Target, adenylate cyclase from Ignavibacteriota: MEIERKYLIKDIPFEPDSYDKKEIIQCYLNPVQKGIERRVRKKGEKFYYTEKSFGDLIREEKEHEISKEEFENLLSEKINNPIYKTRYIIPFNNYTIELDIYQKQLSGLITADVEFNSLEESNQFNPPHWFGKEITYEKKYKNFILASLDKYSADY

Starting design, a 67-residue minibinder: QDEDREWFRRIIRRLFKKFADAGVSIEDAIFTFFLVFGSFSEDELEILEEVLEEFERAGYFRRRRRR

Modelled complex:
């Protein structure tokens, strides 16, 4: 089970371009059957297709790599705007921070995700001073919802 | 909290409209919301039900009974 916490970032106190990064384009597609969330993602030079669905007891996720041509063809099924963001991989103590700087219509939004190995580790995590409000459980900051926005504003 | 309720209502209404325009059934739209959000507060469920009724009354979903 993945344990993750997410935070808003107002100001980055260092140069993120000194870290590894990937450009991400992510788009949610219209559902083709009951209870399926469909998504395509370009991450760096690779392209992925993902389905999330209800299983018997838990949600299931299936993902596989697709060609650029398949990615471009699937974009015709989009339900919302594509999300454009740059993801930086930043080591921090024993953690890895995924810093996402959103682009285009979502410009101004910056988030940080941290993954943990256990609930105890998660509960004891002290965010660095440059992390802002924790948004782990806020529906309005789920990417599916962000993709529905015409424009992000700082007072969102 | 009135701003949060109005925001949620606006988003749900927008998404229902997008699903309806794409030919998605009302049931599939609801299941998608549960997949995406995972859980809803009582206020959020009330809003979801209100918007659902609004869309059903307006005939936004295309799967109507034929004559």
């Amino acid at each position: 089970m993945e344990i993750e916490r997410k935070y808003l970032i107002k100001d980055i106190p260092f140069e993120p371009d000194s870290y590894d990064k990937k450009e991400i384009i992510q788009c949610y597609l219209n559902p083709v059957q009951k209870g399926i969330e469909r998504r395509v993602r370009k991450k760096g030079e690779k392209f992925y297709y993902t389905e999330k669905s209800f299983g018997d007891l838990i949600r299931e996720e299936k993902e596989h790599e697709i060609s650029k041509e398949e990615f471009e063809n699937l974009l015709s099924e989009k339900i919302n705007n594509p999300i454009y963001k740059t993801r930086y991989i930043i080591p921090f103590n024993n953690y890895t921070i995924e810093l996402d700087i959103y682009q285009k219509q979502l410009s101004g939004l910056i988030t940080a995700d941290v993954e943990f190995n256990s609930l105890e580790e998660s509960n004891q995590f002290n965010p660095p001073h440059w992390f802002g409000k924790e948004i782990t459980y806020e529906k309005k900051y789920k990417n599916f919802i962000l993709a529905s926005l015409d424009k992000y504003s700082a007072d969102y | 909290q009135d701003e949060d309720r109005e925001w949620f209502r606006r988003i749900i209404r927008r998404l229902f409209k997008k699903f309806a325009d794409a030919g998605v059934s009302i049931e599939d739209a609801i299941f998608t919301f549960f997949l995406v959000f995972g859980s809803f507060s009582e206020d959020e469920l009330e809003i979801l039900e209100e918007v659902l009724e609004e869309f059903e009354r307006a005939g936004y979903f295309r799967r109507r009974r034929r004559r």

The target site combines helical residues (including K139, F144, I145 and S148), strand residues (I36, E37 and K52 to F54) and loops (including N30 to G35 and K78 to N80). The binder meets it mainly through its first two helices and the adjoining loops. All structures and changes in binding described here are computed from predicted interfaces, not measured. Mutations always refer to the binder, and each mutant is made from and compared with the reference, the best design so far.

## Mutant 1: V24I and E44D

With V24I and E44D, the design ranks far lower than the starting reference. Binder V24, in a loop, rests against target P31, while E44 in helix 3 forms a salt bridge with target K139. A shorter aspartate might not reach that lysine, but the mutant cannot be placed reliably on the target, so neither its contacts nor the responsible mutation can be established.

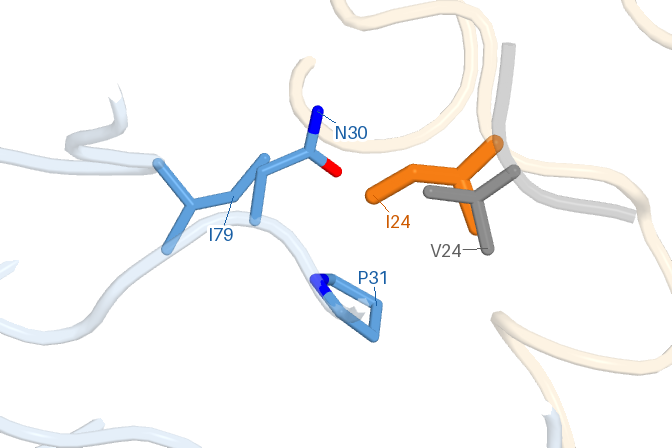
V24I near target N30, P31 and I79, with the old side chain gray, the new one orange and target residues blue. Here and below, any dashes link polar atoms that lie close in one sampled model; some don't hold up in repeat predictions, and the text doesn't count them.

## Mutant 2: L35V and F40L

L35V with F40L leaves predicted affinity essentially unchanged, and neither is kept. In binder helix 2, valine preserves leucine's packing against target G35, I36, S53 and F54, adding K52 but losing the contact and backbone hydrogen bond with R59. Binder loop residue 40 now only grazes target K139, so its aromatic ring appears dispensable here.

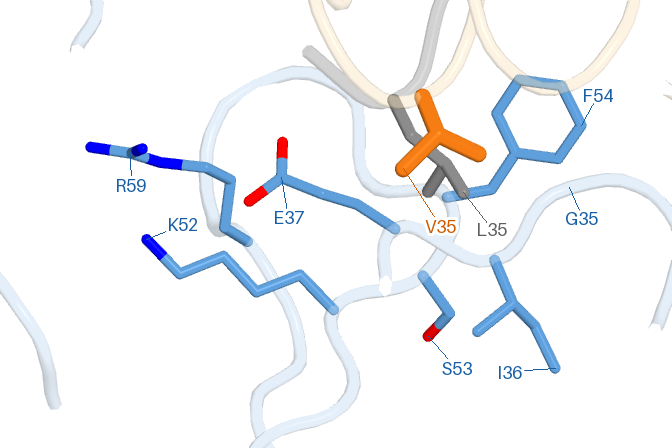
L35V beside target G35, I36, K52, S53, F54 and R59.

## Mutant 3: V36A

V36A is expected to be a weaker binder and is discarded. This helix 2 position touches target F144 before and after the mutation. Alanine offers the ring less nonpolar surface, a plausible reason for the decline, although binder K18 also loses contact with target I79.

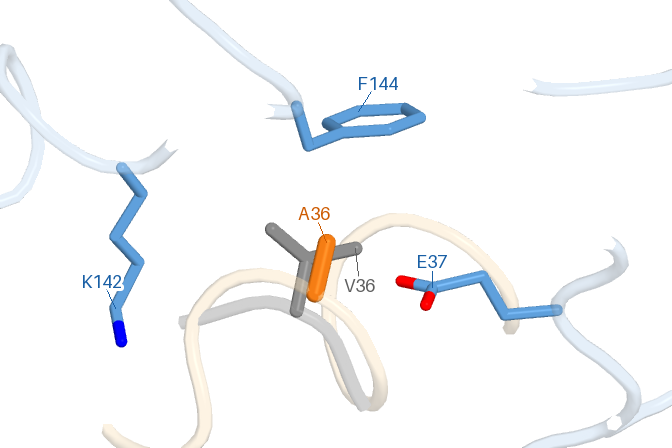
V36A with target E37, K142 and F144.

## Mutant 4: K18Q

K18Q ranks level with the reference, which stays in place. In binder helix 1, lysine lies against target I79, whereas glutamine packs against target S148 and hydrogen bonds to its backbone. Elsewhere, binder F19 gains target F144 and binder F31 loses target F54. These exchanges may simply cancel.

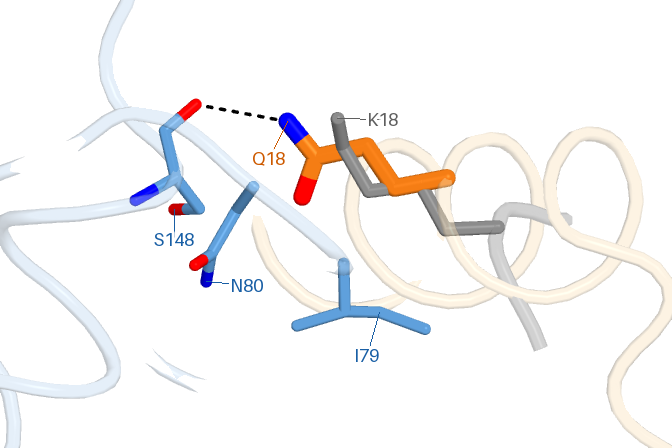
K18Q with target I79, N80 and S148.

## Mutant 5: F37W

On introducing F37W, the modelled interface improves greatly, and this mutant becomes the reference. Tryptophan in helix 2 retains phenylalanine's packing against target K139 and I145, and its backbone now hydrogen bonds to K139. The larger ring probably covers the isoleucine and the lysine's hydrocarbon stem more fully. The effect also spreads: binder T32 trades target F144 for P31 and a hydrogen bond to the target I36 backbone, and binder V24 reaches target N30.

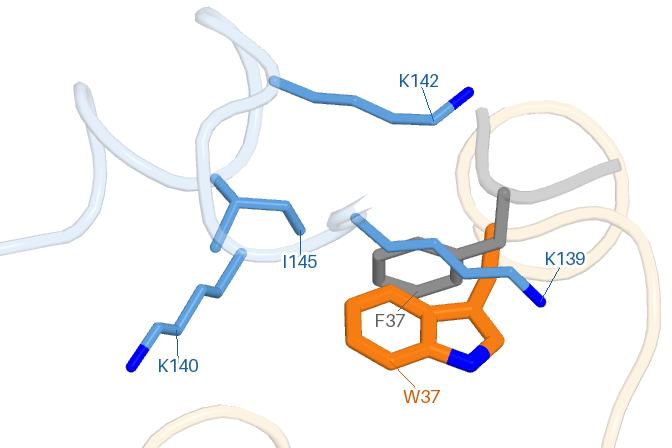
F37W with target K139, K140, K142 and I145.

## Mutant 6: S39R

S39R makes no appreciable difference to the prediction and is not adopted. Arginine in this binder loop keeps the backbone hydrogen bond to target K139 but loses the one made by serine's side chain. The serine hydroxyl therefore seems to contribute little.

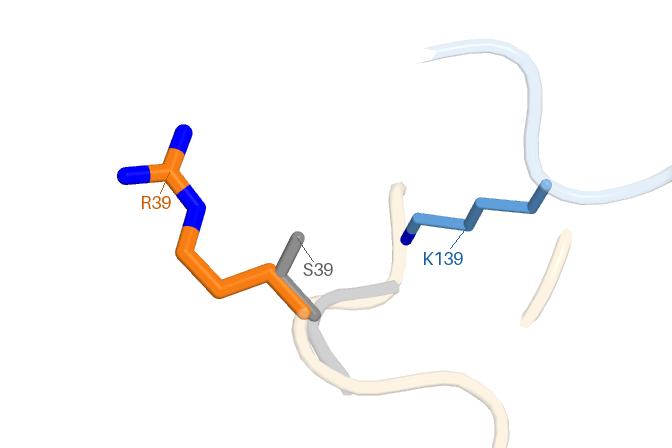
S39R next to target K139.

## Mutant 7: V24Q and F31L

The V24Q and F31L mutant comes out behind in the prediction and is set aside. Glutamine stays against target P31 and replaces packing on N30 with a hydrogen bond. Leucine, in helix 2, touches target K34 as phenylalanine does. Reduced nonpolar surface at either position could outweigh the new bond, but the mutations are not tested separately.

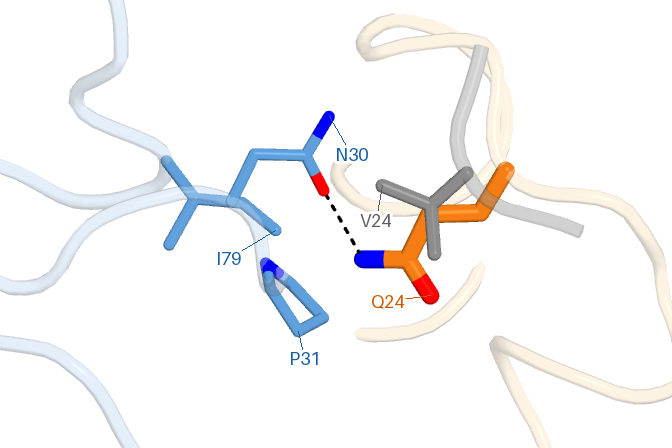
V24Q with target N30, P31 and I79.

## Mutant 8: E27S and L35Q

Predicted affinity is much lower with E27S and L35Q, so the reference stands. Binder E27, in helix 2, only brushes target K34, and serine has no stable contact. Binder L35 spans target I36, E37, S53, F54 and R59, of which glutamine retains only F54. A polar amide may suit this broad packing role poorly, although E27S could share the cost.

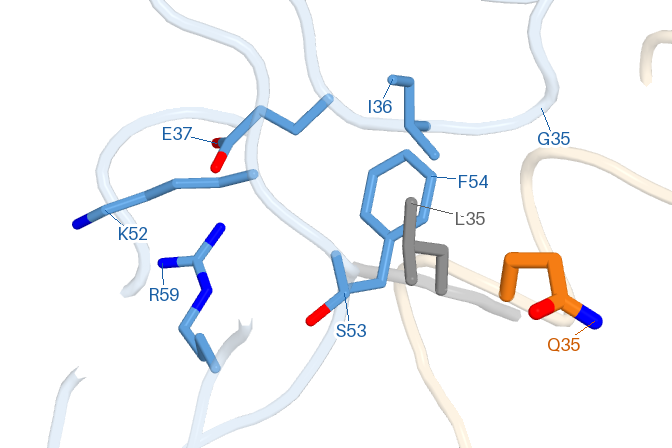
L35Q with target I36, E37, S53, F54 and R59.

## Mutant 9: L35M

L35M ranks lower and is dropped. Methionine touches only target G35, giving up leucine's contacts across the strands, and binder T32 loses its hydrogen bond to the target I36 backbone. Since methionine is also nonpolar, shape appears to matter here as well as hydrophobicity.

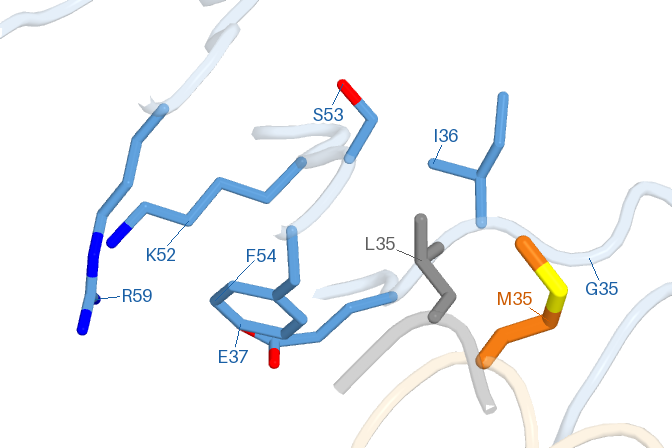
L35M with target G35, I36, E37, S53 and F54.

## Mutant 10: A22L and E27W

With A22L and E27W, the modelled interface deteriorates, and neither is retained. Binder A22, in helix 1, lies at the fringe of target N30, while leucine packs against target I79. Tryptophan hardly engages target K34, much like the glutamate it replaces. Binder V24 loses target N30 and binder T32 loses target P31, suggesting that the added bulk disturbs the fit along this loop.

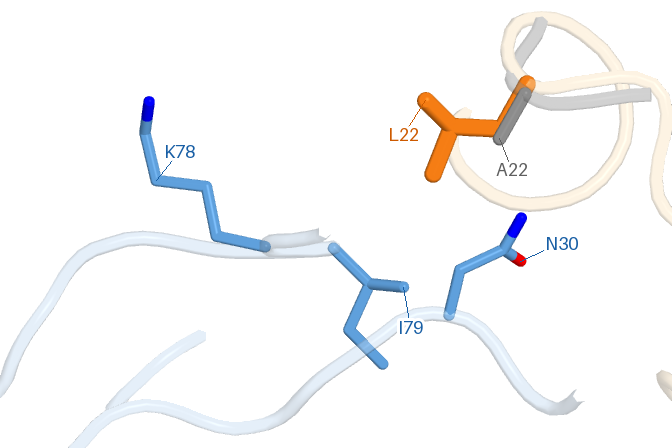
A22L near target N30, K78 and I79.

## Mutant 11: L35H

For L35H, predicted affinity is lower, and leucine stays. Histidine keeps target F54 but loses I36, E37, S53 and R59. Its flat, polar ring apparently cannot reproduce the wider packing of a branched aliphatic side chain.

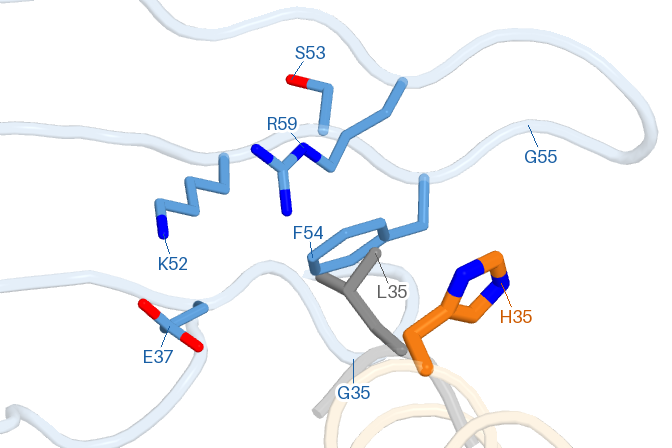
L35H with target E37, S53, F54 and R59.

## Mutant 12: F34Y

F34Y comes out about even in the prediction and is not carried forward. Phenylalanine in binder helix 2 skims target F54 and R59, whereas tyrosine packs against F54. Binder V36 meanwhile loses target E37, and the firmer aromatic contact yields no net gain.

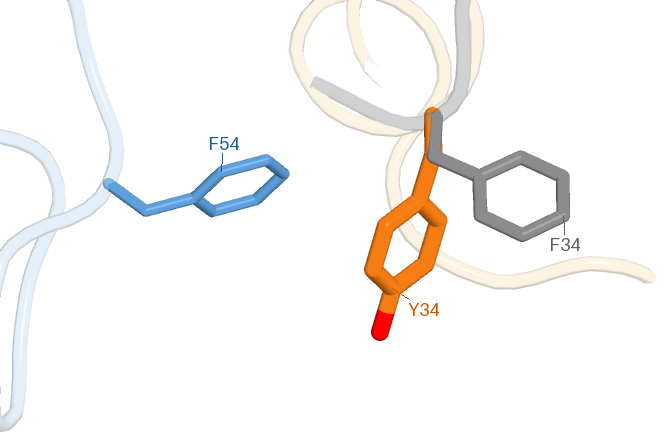
F34Y beside target F54.

## Mutant 13: A22E and V36I

Combining A22E with V36I gives a design expected to be a much weaker binder, and the reference is unchanged. Glutamate lies against target I79, an unpromising partner for a charge. Isoleucine keeps valine's packing against target E37 and F144 and its backbone hydrogen bond to K142, so the contacts at 36 do not explain the drop. Binder T32 loses both target P31 and its bond to I36, pointing to a shifted fit that either mutation could cause.

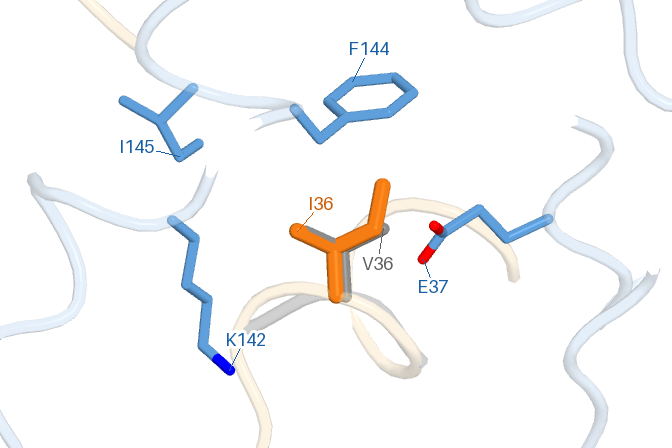
V36I with target E37, K142, F144 and I145.

## Mutant 14: T32E and V36A

The pair T32E and V36A ranks far lower and is discarded. In helix 2, glutamate still touches target P31 but lacks threonine's hydrogen bond to the target I36 backbone, plausibly because a carboxylate cannot donate one. Alanine keeps target F144 and the backbone bond to K142 but loses E37. V36A alone is unfavorable in the starting design, so both mutations may contribute.

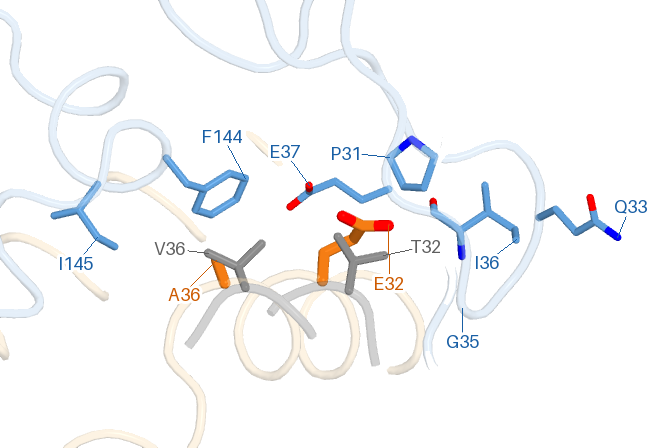
V36A and T32E with target P31, I36, E37 and F144.

## Mutant 15: F34M and L35I

F34M with L35I comes out behind in the prediction, leaving the reference as it is. Methionine makes no lasting target contact where phenylalanine has marginal ones. Isoleucine packs against target G35 and F54 but loses I36, E37, S53 and R59. This narrowing resembles that in the other unfavorable mutants at 35, though the effect of F34M is not isolated.

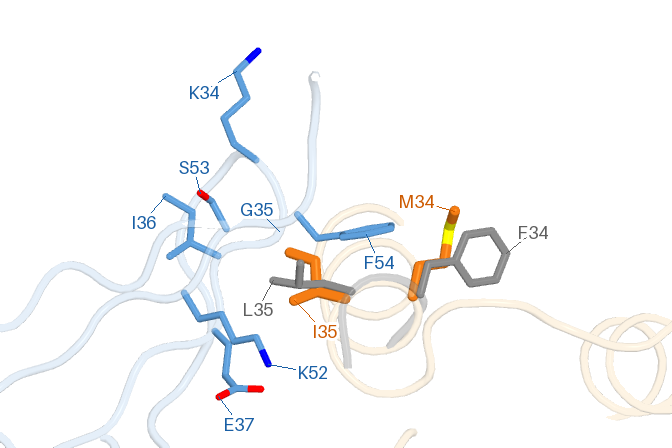
L35I and F34M with target G35, I36, E37, S53 and F54.

## Mutant 16: K18Q and F34M

Together, K18Q and F34M rank higher, and both enter the reference. Glutamine leaves lysine's partner, target I79, to pack against target N80 and S148, hydrogen bonding to N80 and the S148 backbone. Methionine only grazes target F54, while binder F19 and T32 gain target F144. An amide linking these polar groups is an attractive explanation, but K18Q alone is neutral in the starting design, so neither mutation can take sole credit.

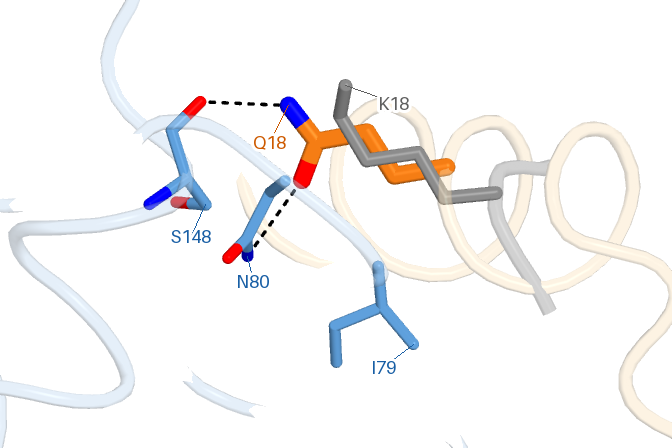
K18Q with target I79, N80 and S148.

## Final design and target preferences

The best design is mutant 16, carrying K18Q, F34M and F37W. It ranks far higher than the start, and its interface is predicted with confidence.

Final sequence: QDEDREWFRRIIRRLFKQFADAGVSIEDAIFTFMLVWGSFSEDELEILEEVLEEFERAGYFRRRRRR

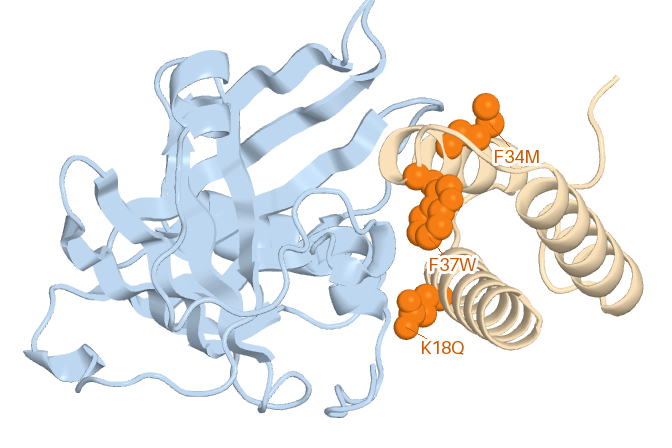
The final complex, with the target pale blue, the binder pale orange and side chains that differ from the start as orange spheres.

The predictions favor an interface centered on binder helix 2. Tryptophan at 37, against target K139 and I145, is the clearest gain. Position 35 favors a branched aliphatic side chain that reaches target I36, S53 and F54 together, as leucine does and as valine does alongside F40L in the starting design. Valine is preferred at 36, against target F144, and threonine at 32 offers a hydrogen bond to the target I36 backbone. From helix 1, binder L15 and F19 add nonpolar cover for target F144, while glutamine at 18, paired with methionine at 34, suits target N80 and S148.

Binder positions 34, 39 and 40 appear more tolerant. The predictions disfavor methionine or histidine at 35 and alanine at 36. Less certainly, because the evidence comes from double mutants, they argue against glutamine or isoleucine at 35, isoleucine at 36, glutamate at 32, larger side chains at 22 and replacement of V24.